A lone glutamate stands out among the arginines and hydrophobic side chains that line our site on a nitroreductase from Streptomyces. Against this target we follow variants of a 77-residue minibinder. Nothing here is measured in a lab: the structures are computed, and each effect is called from a model's assessment of the interface.

The target: MRARRMRVRSASGLRRVAFRAPILLYRWHLGWLLGGRMLLLTHTGRMSGLPRQVVLEVTGRDPRTGAYHLASGFGTGAQWYRNIQHTPRVTIQVGRHRMAAVARPLSPEESGRLMAAYALRHPRLARGLMRMCGLKTDGSAEDYHRIGQDCIPFVRVLPDEQGARR

The starting binder: DNNFFFFLLNPDDPSGSLRSRIIMFFILLSKYQEAEGDDDGDDTEEEQEERKKAVDEFRKYISSMLDEALIKLREQQ

Here is the predicted structure of the unmutated complex.
Amino acid sequence: MRARRMRVRSASGLRRVAFRAPILLYRWHLGWLLGGRMLLLTHTGRMSGLPRQVVLEVTGRDPRTGAYHLASGFGTGAQWYRNIQHTPRVTIQVGRHRMAAVARPLSPEESGRLMAAYALRHPRLARGLMRMCGLKTDGSAEDYHRIGQDCIPFVRVLPDEQGARR
Amino acid sequence: DNNFFFFLLNPDDPSGSLRSRIIMFFILLSKYQEAEGDDDGDDTEEEQEERKKAVDEFRKYISSMLDEALIKLREQQ
């Protein structure tokens, strides 16, 4: 199958550039504008071995270890989620700080807890995310917990030298 | 300038700071990038089709939010 497209002209080209702006922001050393709210993940293609990049929301932190929590908004089929299971060693950039780290999926039970906590802090964004993923929810904490268990896996990213010293 | 207003939409913080709104905008754009993610060569045709549908849904949602922000900007004029 070939995905050729809708190669639209300059007006759509500007929208296309806007949709890629998060990666460009980090490449231009402006990641500090996003602080600790986002990170740039560099992961390894599971078949190609090539480095790949995606900018992801930091959904939370583990205060005891300093680990970052990420959600796979497209579930288990997201490319970065599949890639980190094959090659857990990654590089992250948070603000101006670039770090080697290890990415591990969390258990369904922990994903459920983290999803419910995220929805409590960001109820409208969580609802919009559910709509984008084609998921219906009654908006209750119990339902968000179920969604995290069954549909939206969370990933723990532990930097080698950040808060992880033990 | 008018480009500034595209970053002001924040569904979870109606009184929000400019920084908060910029962060929200980038969160939404990052979901599009996550959805568009590169196929590493092992997706089936069905998986490719499903991903295209998901990407199109995200694009429509984000485009609608951008259009709404533009309308609000013009109404403040």

Each candidate makes one or two swaps in the template, the best binder so far. Swaps carry forward only when a candidate becomes the new template.

## Positions 63 and 67

The first candidate swaps S to M at position 63 and D to Q at position 67, in helix 3. S63 grazes target R15 and F19, while D67 forms a salt bridge with R15. Does it gain or lose affinity?

It is predicted to lose affinity, and the model cannot place it reliably. The missing charge pair is a plausible cause, though neither swap is tested alone.

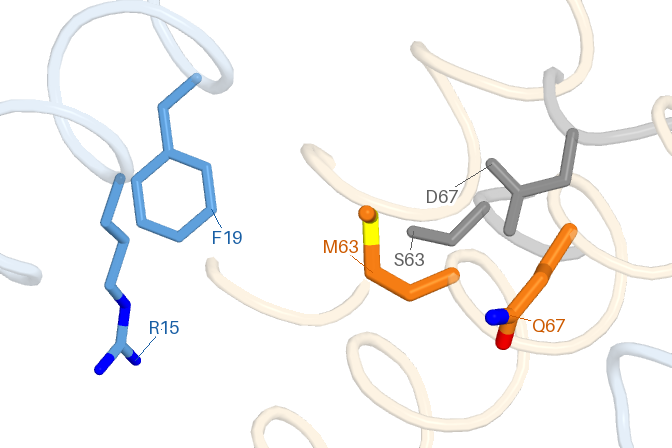
D to Q at position 67 and S to M at position 63 beside target R15 and F19, with old side chains gray, new ones orange and target residues blue. The close-ups each come from a single predicted structure, whose polar contacts are dashed; the description keeps to bonds found in a majority of the models.

## Position 16

Binder G16 sits in a loop, without lasting target contact. Does G to I at position 16 damage the interface?

No, predicted binding benefits, and this becomes the template. I16 also stays clear of the target, but contacts appear elsewhere, including binder F4 against target L125. Any effect seems indirect, perhaps through a stiffer loop.

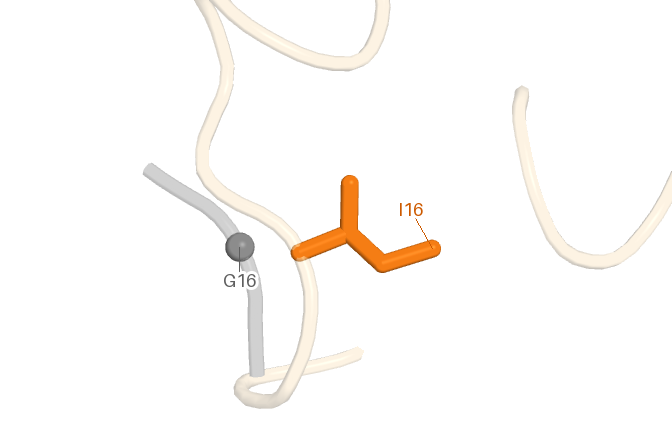
G to I at position 16, with no target residue close enough to draw.

## Positions 28 and 39

In helix 2, L28 rests on target M132, while the binder's loop residue D39 skims target R52 and Q79. Do L to Y at position 28 and D to E at position 39 affect binding?

They seem to: modelled binding weakens. Both new residues keep the same neighbours, but binder E34 loses contact with target S72 and A78. The bulkier tyrosine may nudge the helix, though either swap could be responsible.

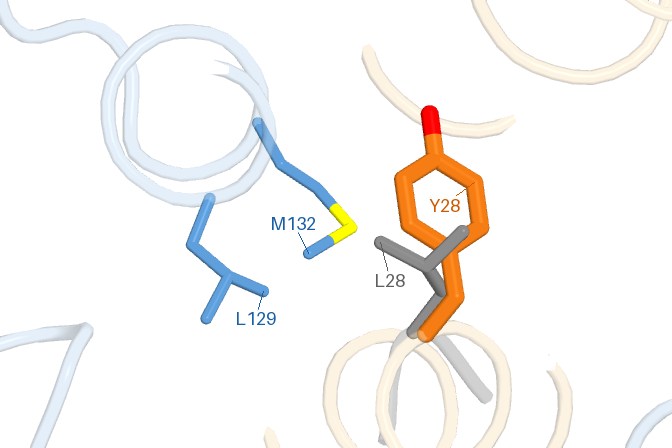
L to Y at position 28, with target L129 and M132.

## Positions 26 and 58

F26 in helix 2 lies against target A21, P22, L25 and L34, and F58 in helix 3 against target M132 and C133. What happens with F to R at position 26 and F to L at position 58?

Predicted affinity falls sharply, and no reliable complex emerges. Putting a charge into a hydrophobic patch is the likelier culprit, but the smaller leucine may contribute.

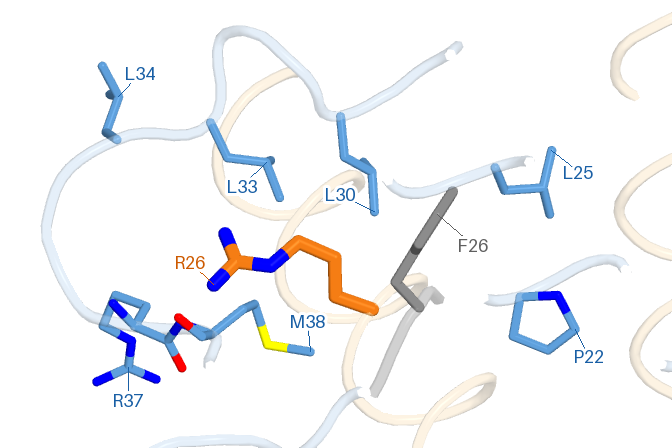
F to R at position 26, among target residues including P22, L25 and L34.

## Positions 29 and 39

This candidate swaps L to R at position 29 and D to I at position 39. L29, in helix 2, nestles against target A18, F19 and P22, whereas D39 makes only glancing contact. Is affinity gained or lost?

The model predicts a large loss and finds no convincing placement. Arginine probably suits that nonpolar patch poorly, and removing an acid near target R52 could also hurt.

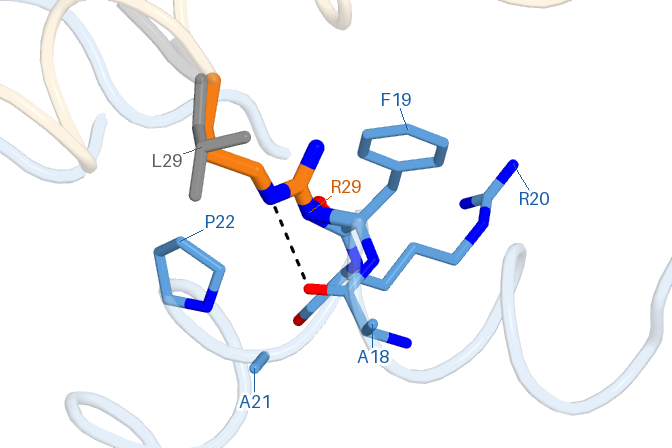
L to R at position 29, with target A18 through P22.

## Position 42

The binder's loop residue D42 forms salt bridges with target R46 and R82 and touches M47. Does D to Y at position 42 harm the interface?

Yes, binding is expected to suffer. Y42 finds no steady partner, suggesting that a neutral ring cannot replace an acid between these arginines.

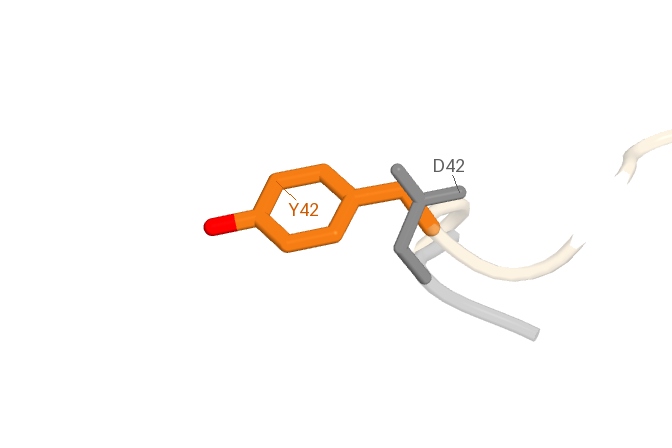
D to Y at position 42, with the old binder laid onto the new pose and no target residue close enough to draw.

## Positions 48 and 59

In helix 3, Q48 has no regular partner and R59 leans on target F19. Do Q to K at position 48 and R to L at position 59 change binding?

Apparently so: predicted binding improves, and both swaps enter the template. K48 stays unengaged, L59 only brushes F19, and binder F4 gains target M132. These contacts do not readily explain the gain.

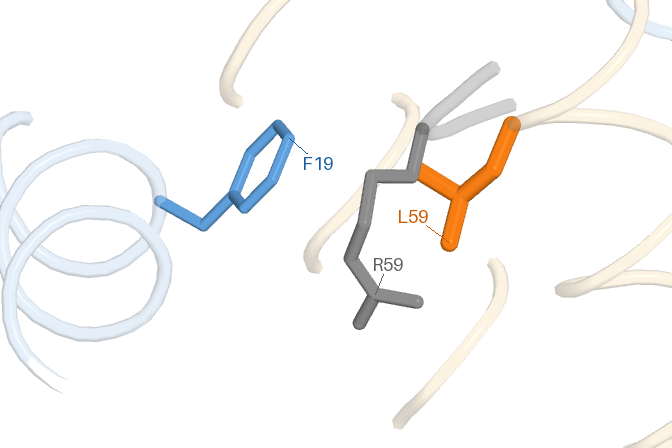
R to L at position 59, beside target F19.

## Positions 43 and 58

The binder's loop residue D43 pairs with target R46 and R82 and hydrogen-bonds to Q79, while binder F58 contacts target M132. What follows from D to T at position 43 and F to M at position 58?

Computed affinity holds steady, so the template stays. T43 hardly reaches the old partners, while M58 meets target F74 and M132. Binder D42 may supply enough charge, or the swaps may offset each other.

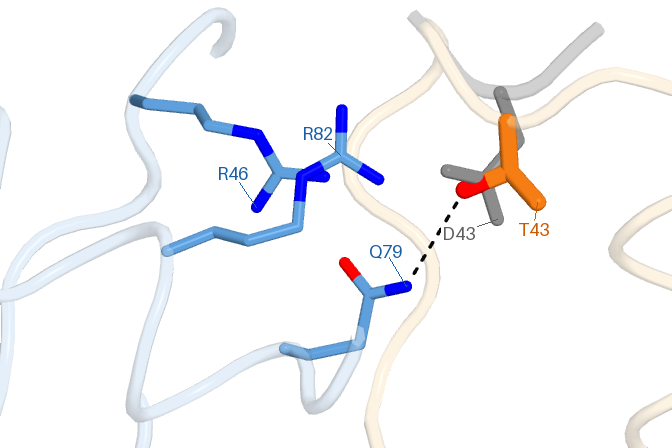
D to T at position 43, with target R46, Q79 and R82.

## Positions 7 and 29

F7 in helix 1 touches target R124, and binder L29 covers target A18, F19 and P22. With F to I at position 7 and L to Y at position 29, does the binder gain or lose affinity?

It loses predicted affinity. I7 keeps R124, but Y29 leaves A18 and F19, meeting target P22 and V55. The ring may be too large for the leucine's spot, although the swaps are not separated.

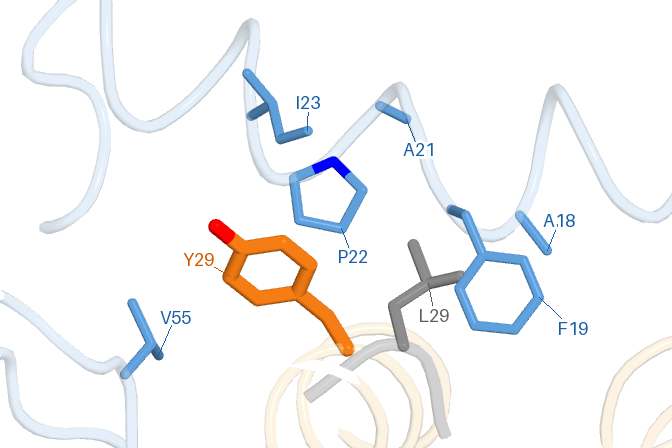
L to Y at position 29, near target residues including F19, P22 and V55.

## Positions 27 and 34

In helix 2, I27 contacts target M38 and E57. Binder E34 tucks against target L56, F74 and W80, hydrogen-bonding to W80 and the G73 backbone. Do I to V at position 27 and E to K at position 34 damage the interface?

Yes, predicted binding suffers badly, leaving no trustworthy pose. Lysine cannot accept hydrogen bonds as glutamate does, making it a stronger suspect than the modest trim to valine.

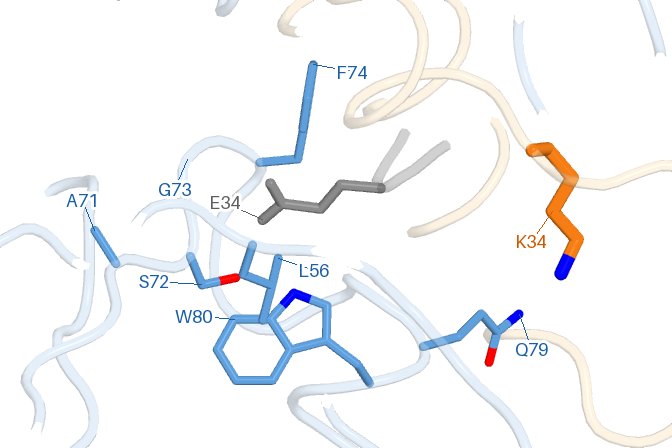
E to K at position 34, laid onto the earlier design's pose near target L56, G73, F74 and W80.

## Positions 40 and 62

The binder's loop residue D40 hydrogen-bonds to the target backbone from R46 to S48 and pairs with R52. I62, in helix 3, touches target M132. Do D to A at position 40 and I to L at position 62 affect binding?

They don't appear to in the model. L62 keeps M132, but A40 gives up the polar network, and binder D42 loses target R46 and M47. The contacts leave this tolerance unexplained.

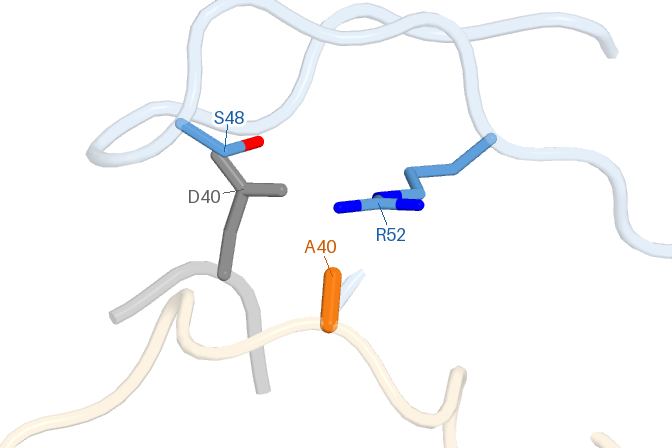
D to A at position 40 near target S48 and R52, with the old binder laid onto the new pose.

## Position 42 again

The template's D42 bridges target R46 and R82 and touches M47. What happens to affinity with D to L at position 42?

Predicted affinity falls. L42 keeps M47 but forms neither salt bridge. As with tyrosine, lost charge is the likely reason; since the previous candidate tolerates losing the R46 bridge, the one to R82 may matter more.

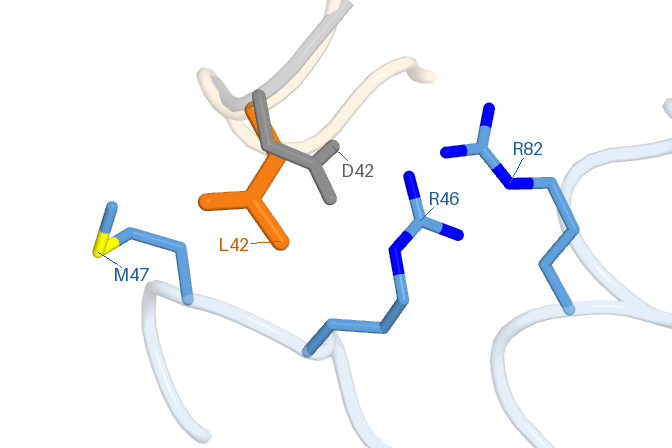
D to L at position 42, with target R46, M47 and R82.

## Position 29

Binder L29 sits against target A18, F19 and P22. Does L to V at position 29 gain or lose affinity?

Neither; modelled affinity is conserved. V29 lets go of A18 but retains F19 and P22, so a smaller aliphatic side chain seems sufficient.

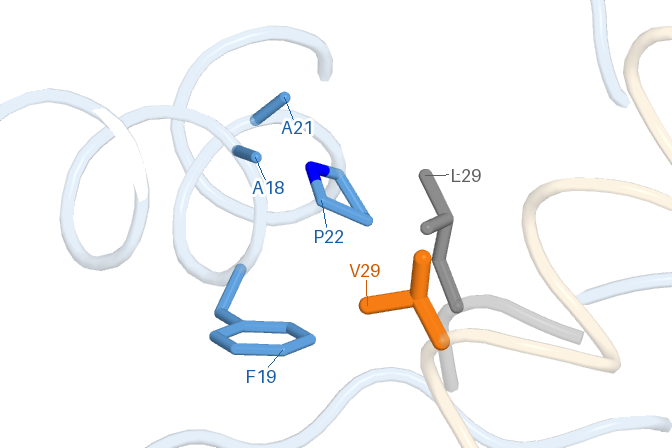
L to V at position 29, with target A18, F19, A21 and P22.

## Positions 35 and 39

A35 in helix 2 rests on target F74, and binder D39 skims target R52 and Q79. Do A to G at position 35 and D to S at position 39 hurt the interface?

Yes, binding is predicted to suffer greatly. G35 scarcely reaches F74, S39 remains peripheral, and binder D38 loses target R52. Glycine may loosen the helix, but D39 could also matter for the loop's shape or charge.

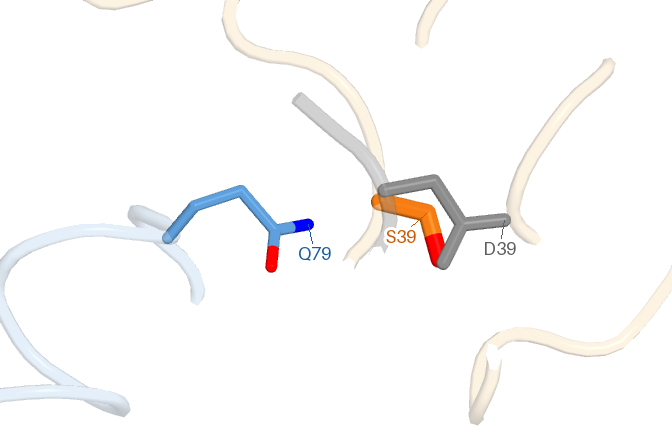
D to S at position 39, beside target Q79.

## Positions 26 and 61

Binder F26 covers target A21, P22, L25 and L34, while Y61 in helix 3 lies on target R131 and M132. Do F to M at position 26 and Y to R at position 61 alter binding?

They seem to: computed binding improves, and this becomes the template. M26 retains P22 and L34, while R61 hydrogen-bonds to the backbone of R131 and M132. Those bonds could explain the gain, but neither swap can be credited alone.

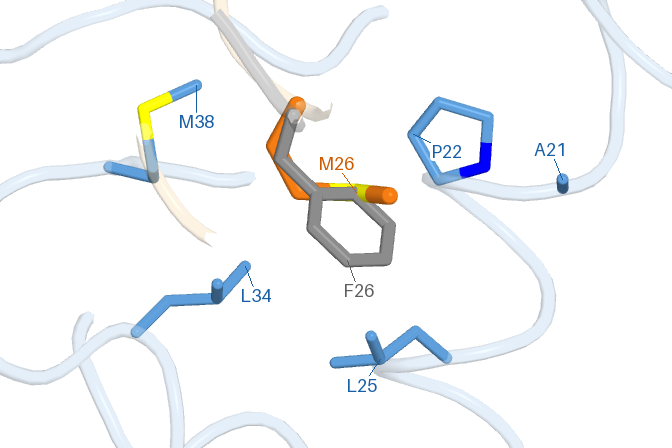
F to M at position 26, with target A21, P22, L25, L34 and M38.

## Position 3

N3, in the binder's opening loop, just reaches target R131. What does N to W at position 3 do to affinity?

Predicted affinity holds steady. W3 settles against target R124 and L125, while binder N2 loses target R127. Extra contact at a probably flexible end seems to add little.

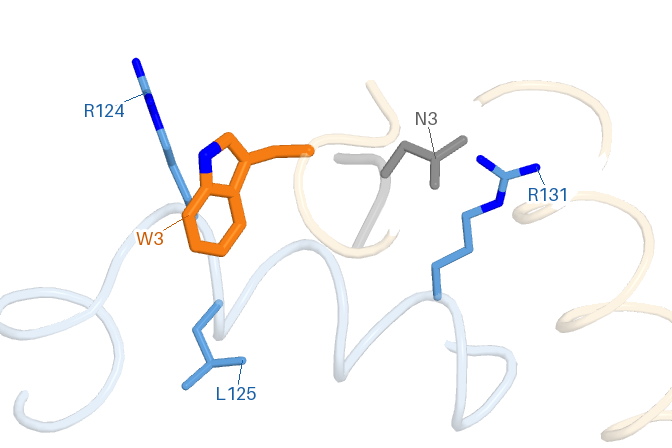
N to W at position 3, with target R124, L125 and R131.

## Positions 19 and 35

In helix 2, R19 hydrogen-bonds to the backbone of target L33, and A35 meets target F74. Do R to T at position 19 and A to V at position 35 bring a gain or a loss?

Neither; expected affinity is conserved. T19 disengages while V35 keeps F74, suggesting that the hydrogen bond is dispensable and valine fits.

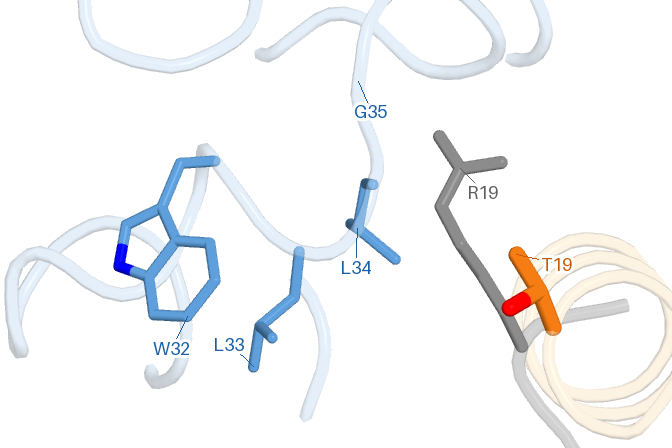
R to T at position 19, with target W32 through G35.

## Positions 3 and 33

Binder N3 grazes target R131, while Q33 in helix 2 hydrogen-bonds to the backbone of target F19 and V55. Do N to D at position 3 and Q to N at position 33 damage the interface?

No, predicted binding holds. D3 has no stable partner, and the shorter N33 reaches only F19, which may be enough.

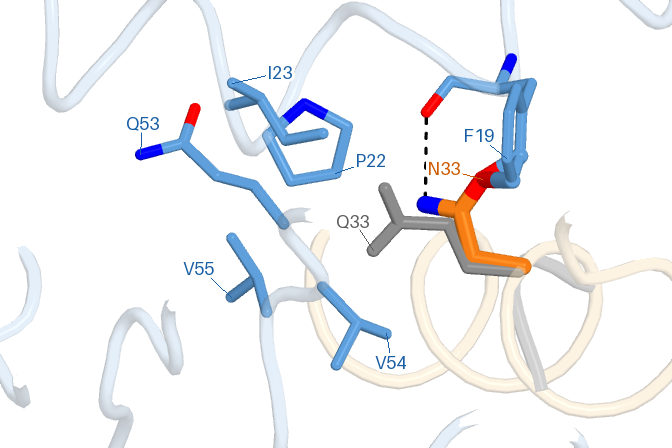
Q to N at position 33, near target residues including F19, P22 and V55.

## What the predictions favor

The best design carries G to I at position 16, F to M at 26, Q to K at 48, R to L at 59 and Y to R at 61. It ranks far above the start, with a confidently predicted interface.

Its sequence: DNNFFFFLLNPDDPSISLRSRIIMFMILLSKYQEAEGDDDGDDTEEEKEERKKAVDEFLKRISSMLDEALIKLREQQ

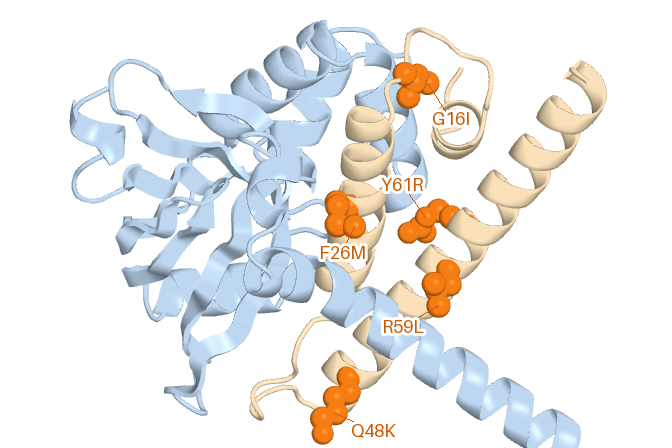
The final complex, with the target pale blue, the binder pale orange and side chains that differ from the start as orange spheres.

Helix 2 carries much of the interface. The predictions favor hydrophobic residues at binder positions 26 to 29, with leucine or valine at 29 facing target F19 and P22. They also favor glutamate at 34 for target G73 and W80, and alanine or valine at 35 against target F74.

In the following loop, aspartate at 42 has the clearest support, pairing with the target's arginines; the acids at 40 and 43 appear more replaceable. In helix 3, the favored pattern is hydrophobic side chains at 58 and 62 around target M132, with arginine at 61 reaching the nearby backbone.

The predictions argue against bulky neutral residues at binder position 42. Less certainly, because the evidence comes from paired swaps, they disfavor positive charge at 26, 29 or 34, tyrosine at 28 or 29, glycine at 35, and replacing the aspartate at 39 or 67.